# Designing a minibinder for the membrane anchor of a Bartonella adhesin

The surface this binder covers is a sheet of neighboring β-strands, where aromatic and aliphatic side chains alternate with small glycines, alanines and serines. It belongs to a Bartonella protein, the trimeric autotransporter adhesin YadA-like C-terminal membrane anchor domain-containing protein.

Target sequence: MKFETLSYVVEDVRKEARQAAAIGLAVSSLRYYDIPGSLSVSFGTGTWRSQSAIAFGAGYTSEDGNIRSNISVTSAGGHWGVGAGVTLRLR

The binder has 77 residues and lays two helices and their nearby loops against the sheet.

Starting binder sequence: SDSDFSPEELAEMLRAFLSAAEEQILSLPKKDGLALAAAVEAVAARVYEAVRDPEQRRRIRELMREFRRFVEERARQ

Structure prediction before any mutation:
Amino acid sequence: MKFETLSYVVEDVRKEARQAAAIGLAVSSLRYYDIPGSLSVSFGTGTWRSQSAIAFGAGYTSEDGNIRSNISVTSAGGHWGVGAGVTLRLR
Amino acid sequence: SDSDFSPEELAEMLRAFLSAAEEQILSLPKKDGLALAAAVEAVAARVYEAVRDPEQRRRIRELMREFRRFVEERARQ
């Protein structure tokens, strides 16, 4: 029956959307020091509509303060993702 | 089972983290990449401290050794 198949797809999409929101909360809670030469570790969590995520990351600010870089991993519902960033100081 | 993260999930997250970290480290100037690698190793150490399951602790140690070899090779380049 097409209704039952469609309902299953809708519930799966709903769950994935909640997981993505929880991931966003977890990753956005990560903080890295912005001090020349600093090394940072950070851990974050997020919960949204019964879905939970965790994140952890590592960060670096160069000795002259002009380059920041980070790498993070996050997981929700048994799936994981990674992100990375570089920030260049223009002034 | 519930919203808790198992030792297996933490170890798999760490594996993915270390793999992605290698790519990021290679994308940076050598000095900056090696500095980032030190922070990555600090994260790995904290995950190792948090995981109590002996099998997963052994797996994490193996991942950390592999990452250390990567760092040493990068330093020689």

Every structure and outcome here is computed, and none comes from a binding measurement. Each variant is compared with the parent sequence, meaning the best design up to that point, and all edits are made in the binder.

## 1. E9V

Binder Glu9, in the first helix, only grazes target Gly78. What does E9V do at so marginal a position?

Predicted binding is improved, and Val9 joins the parent sequence. The valine merely brushes target Ser75, so the contacts do not explain the gain. Removing a charge beside a largely nonpolar surface may help.

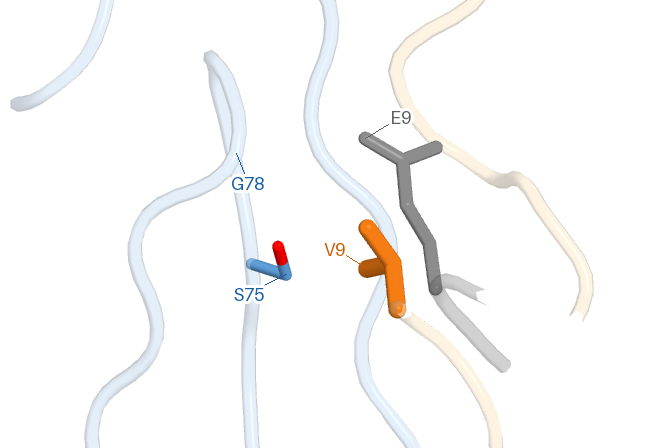
E9V near target Ser75 and Gly78, with the old side chain in gray, the new one in orange and target residues in blue. The close-ups each come from a single predicted structure, whose polar contacts are dashed; a bond that most other predictions lack is treated as absent in the text.

## 2. Q24V

Further along the first helix, binder Gln24 hydrogen-bonds to target Ser69 and the backbone of Gly85 while resting against Ala84. How does Q24V fare?

The modelled interaction gets much weaker, and Gln24 stays. No reliable bound arrangement emerges, plausibly because a valine side chain can make neither hydrogen bond.

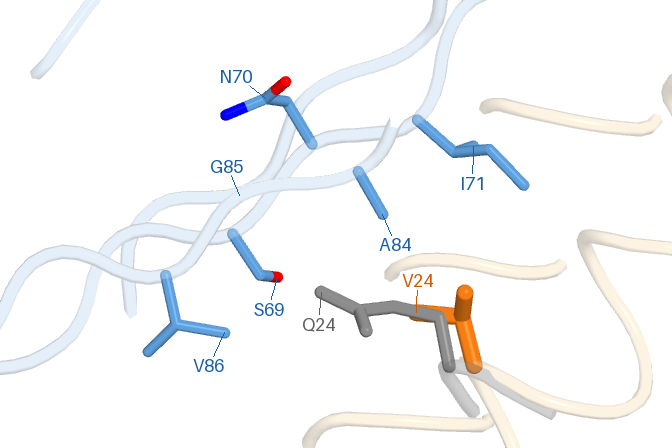
Q24V with target Ser69, Ile71, Ala84 and Gly85.

## 3. D32S

In the second helix, binder Asp32 lies against target Tyr60 and hydrogen-bonds to it. What happens with D32S, which offers a smaller polar group?

The edit is computed to be strongly unfavorable and is dropped. The binder's placement becomes uncertain. Serine can form hydrogen bonds, but it may lack the reach and charge that suit aspartate to a tyrosine hydroxyl.

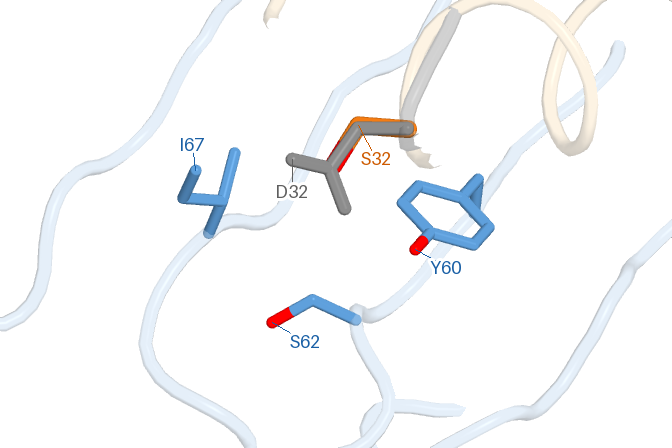
D32S, overlaid on the parent's pose, with target Tyr60, Ser62 and Ile67.

## 4. L14K

Binder Leu14, in the first helix, makes only glancing contact with target Phe56. What follows when L14K puts a charge there?

Predicted binding is greatly reduced, so the leucine remains. The variant has no dependable position on the target. A likely cost is bringing a charged amine to the edge of a hydrophobic patch, where it could lose access to water.

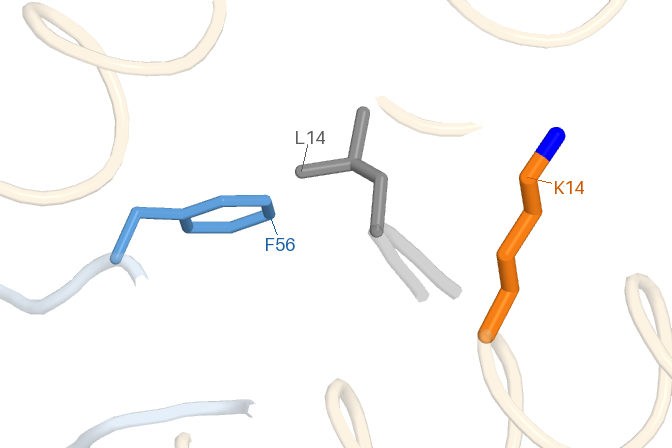
L14K, overlaid on the parent's pose, beside target Phe56.

## 5. D2L

Binder Asp2 sits in the N-terminal loop and has no lasting contact with the target. Does D2L make a difference?

The modelled interaction gets stronger, and Leu2 is carried forward with Val9. The leucine settles against target Phe43, although binder Phe5 loses target Ala53 and binder Glu12 loses target Trp80. Covering an aromatic ring with a nonpolar side chain probably outweighs those losses.

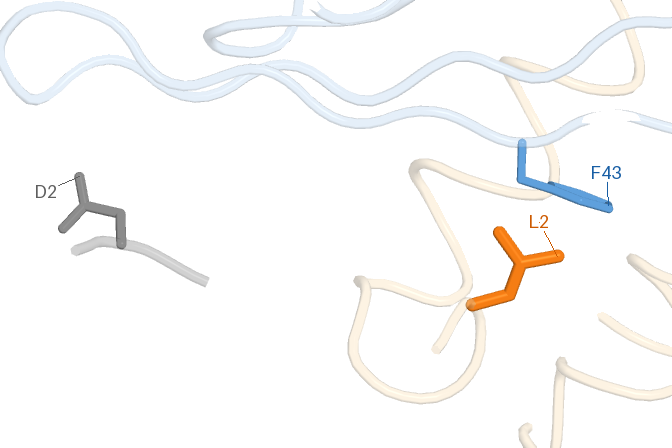
D2L beside target Phe43, with the earlier binder overlaid on the new pose.

## 6. Q24V

With Leu2 in place, binder Gln24 still links target Ser69 to the Gly85 backbone and touches Ala84. What does Q24V do in this setting?

It is predicted to diminish binding sharply and is not kept. This time the valine is seen against target Ile71, but that nonpolar contact apparently cannot replace the hydrogen bonds.

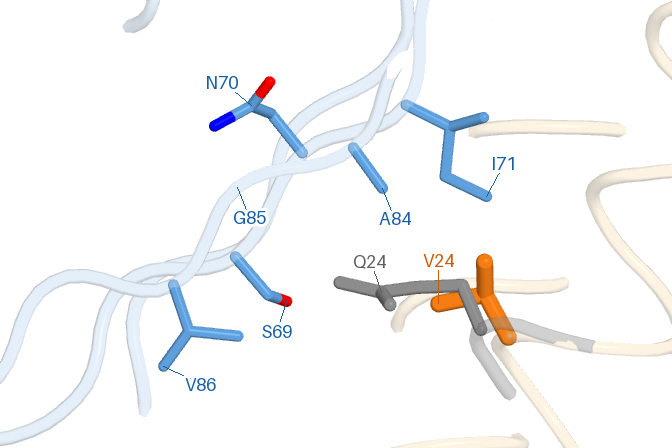
Q24V among target Ser69, Asn70, Ile71, Ala84 and Gly85.

## 7. Q24M

Methionine is closer to glutamine in length and flexibility. How does Q24M serve where binder Gln24 meets target Ser69, Ala84 and Gly85?

The edit is predicted to be very harmful, and the parent sequence stands. No trustworthy pose results. Reach alone seems insufficient, which points to the amide, a group that both donates and accepts hydrogen bonds.

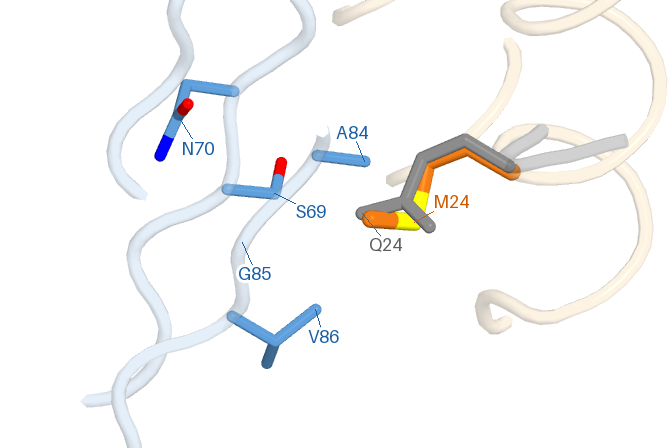
Q24M with target Ser69, Ala84 and Gly85.

## 8. A16I

Binder Ala16, in the first helix, touches target Trp80. What comes of enlarging it through A16I?

This is predicted to boost binding, and Ile16 enters the parent sequence alongside Leu2 and Val9. Isoleucine retains target Trp80 and also reaches Val73, probably filling space that a methyl group leaves open. Elsewhere, binder Phe5 picks up target Thr45 and binder Leu36 picks up target Ile71, which may contribute.

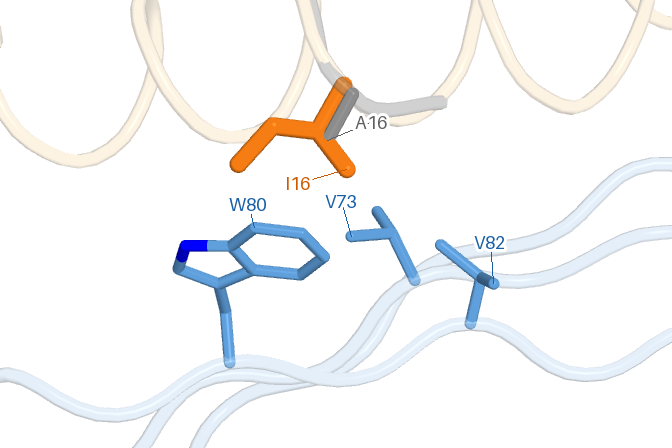
A16I with target Val73, Trp80 and Val82.

## 9. R46V

Binder Arg46, in the second helix, leans on target Phe43. How does R46V, a short nonpolar replacement, suit that ring?

The modelled interaction gets far weaker, so Arg46 is retained. Without a credible bound structure, the reason is tentative. Valine may fall short of a ring that arginine's long side chain can cover, and it is also less suited to a helix.

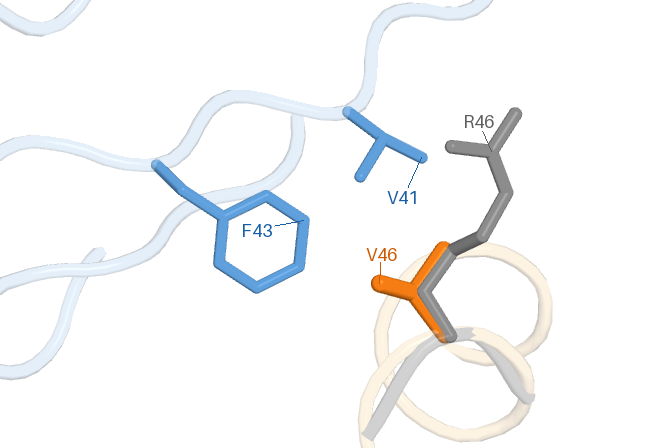
R46V, overlaid on the parent's pose, with target Val41 and Phe43.

## 10. A39N

Binder Ala39 points from the second helix toward target Leu39 and Ala58, touching both. What is the effect of adding an amide with A39N?

Predicted binding is severely reduced, and the edit is set aside. The complex cannot be modelled with confidence. Asparagine may be too large for this close approach, and burying its polar group could add to the cost.

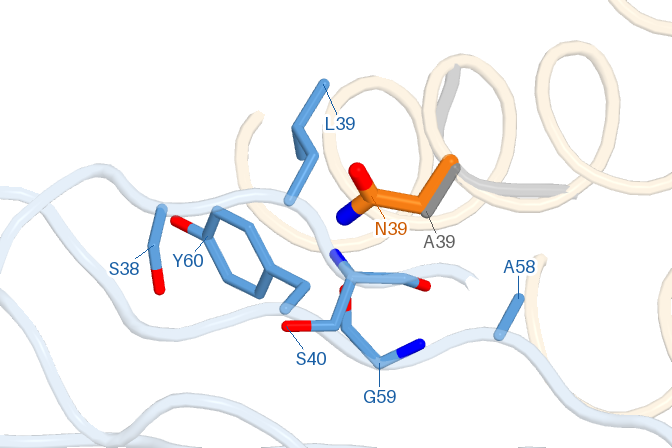
A39N, overlaid on the parent's pose, with target Leu39, Ala58 and Tyr60.

## 11. A39Y

And if A39Y puts an aromatic ring where binder Ala39 meets target Leu39 and Ala58?

That is computed to be highly unfavorable, and the alanine stays. Again the binder finds no well-defined placement. Asparagine and tyrosine differ chemically but both exceed alanine in size, so lack of room is the simplest inference.

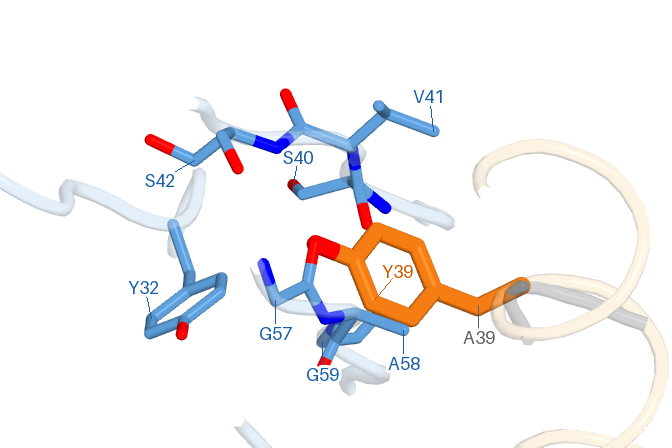
A39Y, overlaid on the parent's pose, with target Ser40, Val41, Gly57 and Ala58.

## 12. M13W

Binder Met13, in the first helix, spans target Ile54, Phe56, Val73, Thr74 and Ser75. How does this patch respond to the bigger hydrophobe of M13W?

The edit is predicted to diminish binding greatly, and Met13 remains. Its new contacts cannot be assigned reliably. Flexible methionine presumably molds to these strands in a way that a rigid indole cannot.

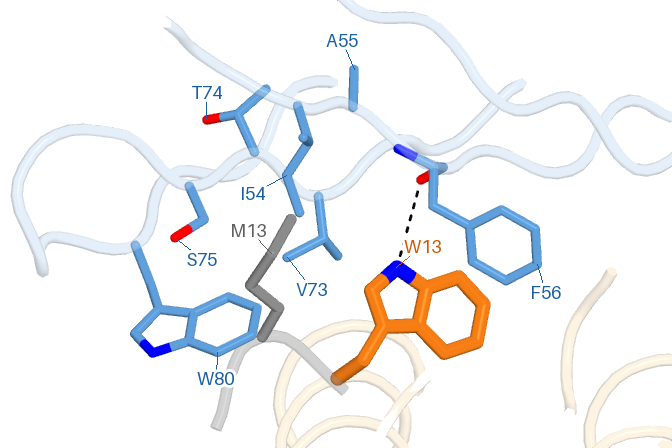
M13W with target Ile54, Phe56, Val73, Thr74 and Ser75.

## 13. L28M

Binder Leu28, in the loop between the helices, rests on target Ser69. What does the conservative edit L28M bring?

Predicted binding is reduced, though less drastically than with M13W, and leucine is kept. Methionine only skims target Ser69. Binder Gln24 loses its hydrogen bond to the target Gly85 backbone and gains contact with target Ile71, which binder Ala21 gives up. Leucine may therefore help hold the glutamine in position.

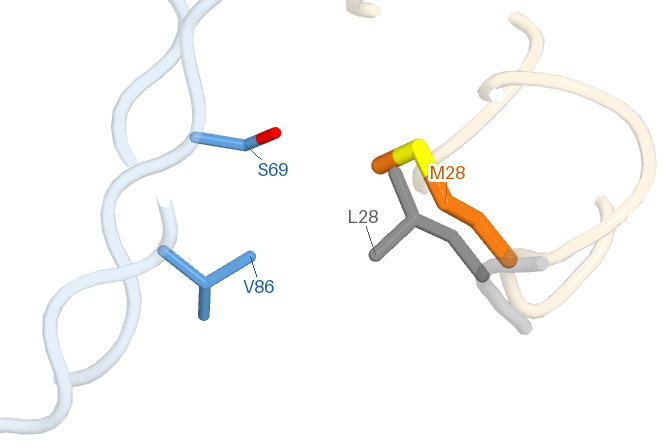
L28M with target Ser69 and Val86.

## 14. Q24V

The parent sequence now includes Ile16, and binder Gln24 still engages target Ser69, Ala84 and Gly85. How does Q24V play out on this background?

Once more the modelled interaction gets much weaker, and the edit is discarded. Valine contacts target Ile71, while binder Ala21 and Leu36 both lose that residue. Added packing elsewhere does not appear to make the hydrogen bonds dispensable.

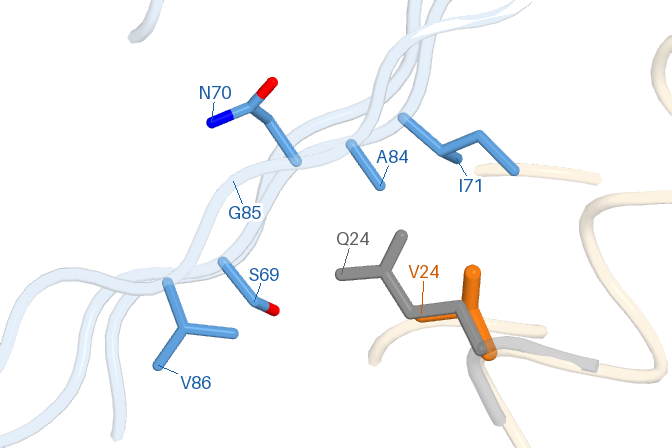
Q24V beside target Ser69, Ile71, Ala84, Gly85 and Val86.

## 15. Q24M

What about Q24M on the same background, replacing binder Gln24 and its hydrogen bonds to target Ser69 and Gly85?

It is predicted to be strongly harmful, leaving the parent sequence as it is. The binding mode is again unresolved. The valine and methionine variants all fit the idea that this site needs a hydrogen-bonding partner.

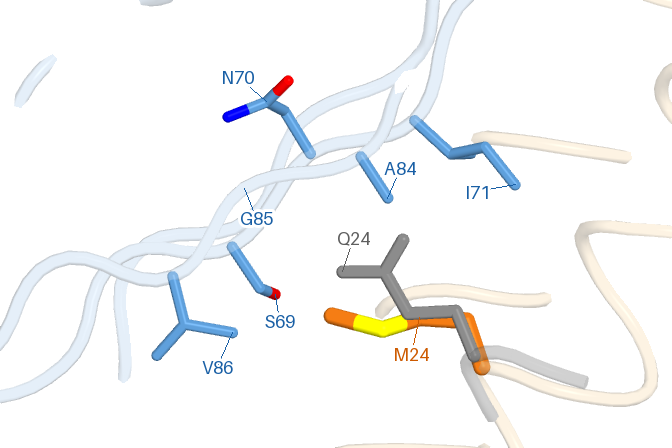
Q24M among target Ser69, Ile71, Ala84 and Gly85.

## 16. D32P

Binder Asp32 touches and hydrogen-bonds to target Tyr60 from near the start of the second helix. What does D32P do there?

The edit is computed to be very unfavorable and is not adopted. Proline scarcely reaches target Tyr60, and binder Leu36 loses its contact with that ring too. As with serine, loss of the carboxylate is a likely cause, and proline may also shift the helix.

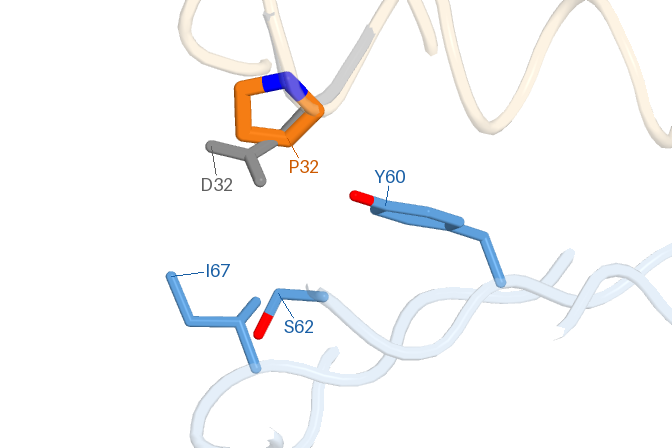
D32P with target Tyr60, Ser62 and Ile67.

## What this target wants from a binder

The best design overall is D2L/E9V/A16I, whose predicted binding is greatly improved over the start and whose interface is modelled with confidence.

Final binder sequence: SLSDFSPEVLAEMLRIFLSAAEEQILSLPKKDGLALAAAVEAVAARVYEAVRDPEQRRRIRELMREFRRFVEERARQ

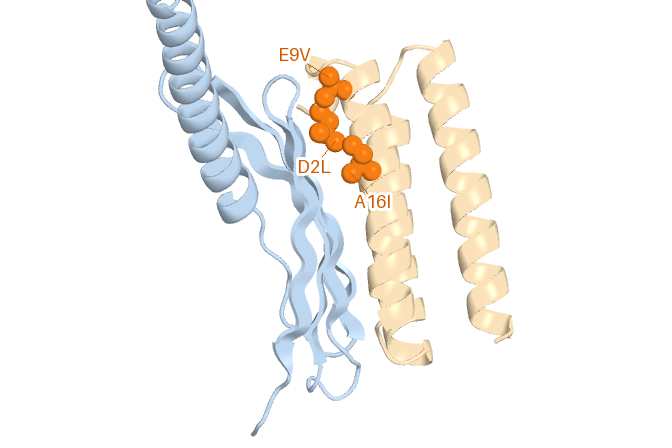
The whole final complex, with the target in pale blue, the binder in pale orange and the D2L/E9V/A16I side chains as orange spheres.

The predictions favor a hydrophobic center in which binder Met13, Leu14, Phe17, Val43 and Val47 surround target Phe56, although the last three are untested by edits. Around it, they favor nonpolar binder residues: Leu2 on target Phe43, Ile16 against target Val73 and Trp80, and valine at position 9, for less clear reasons.

They also favor specific polar partners, with binder Gln24 bonding to target Ser69 and the Gly85 backbone, and binder Asp32 to target Tyr60. Shape appears to matter at three more binder positions: leucine at 28, a very small side chain at 39, and the long arginine at 46.

On the binder, the predictions argue against lysine at position 14, extra bulk at 13 or 39, a short branched residue at 46, methionine at 28, and giving up the amide at 24 or the carboxylate at 32.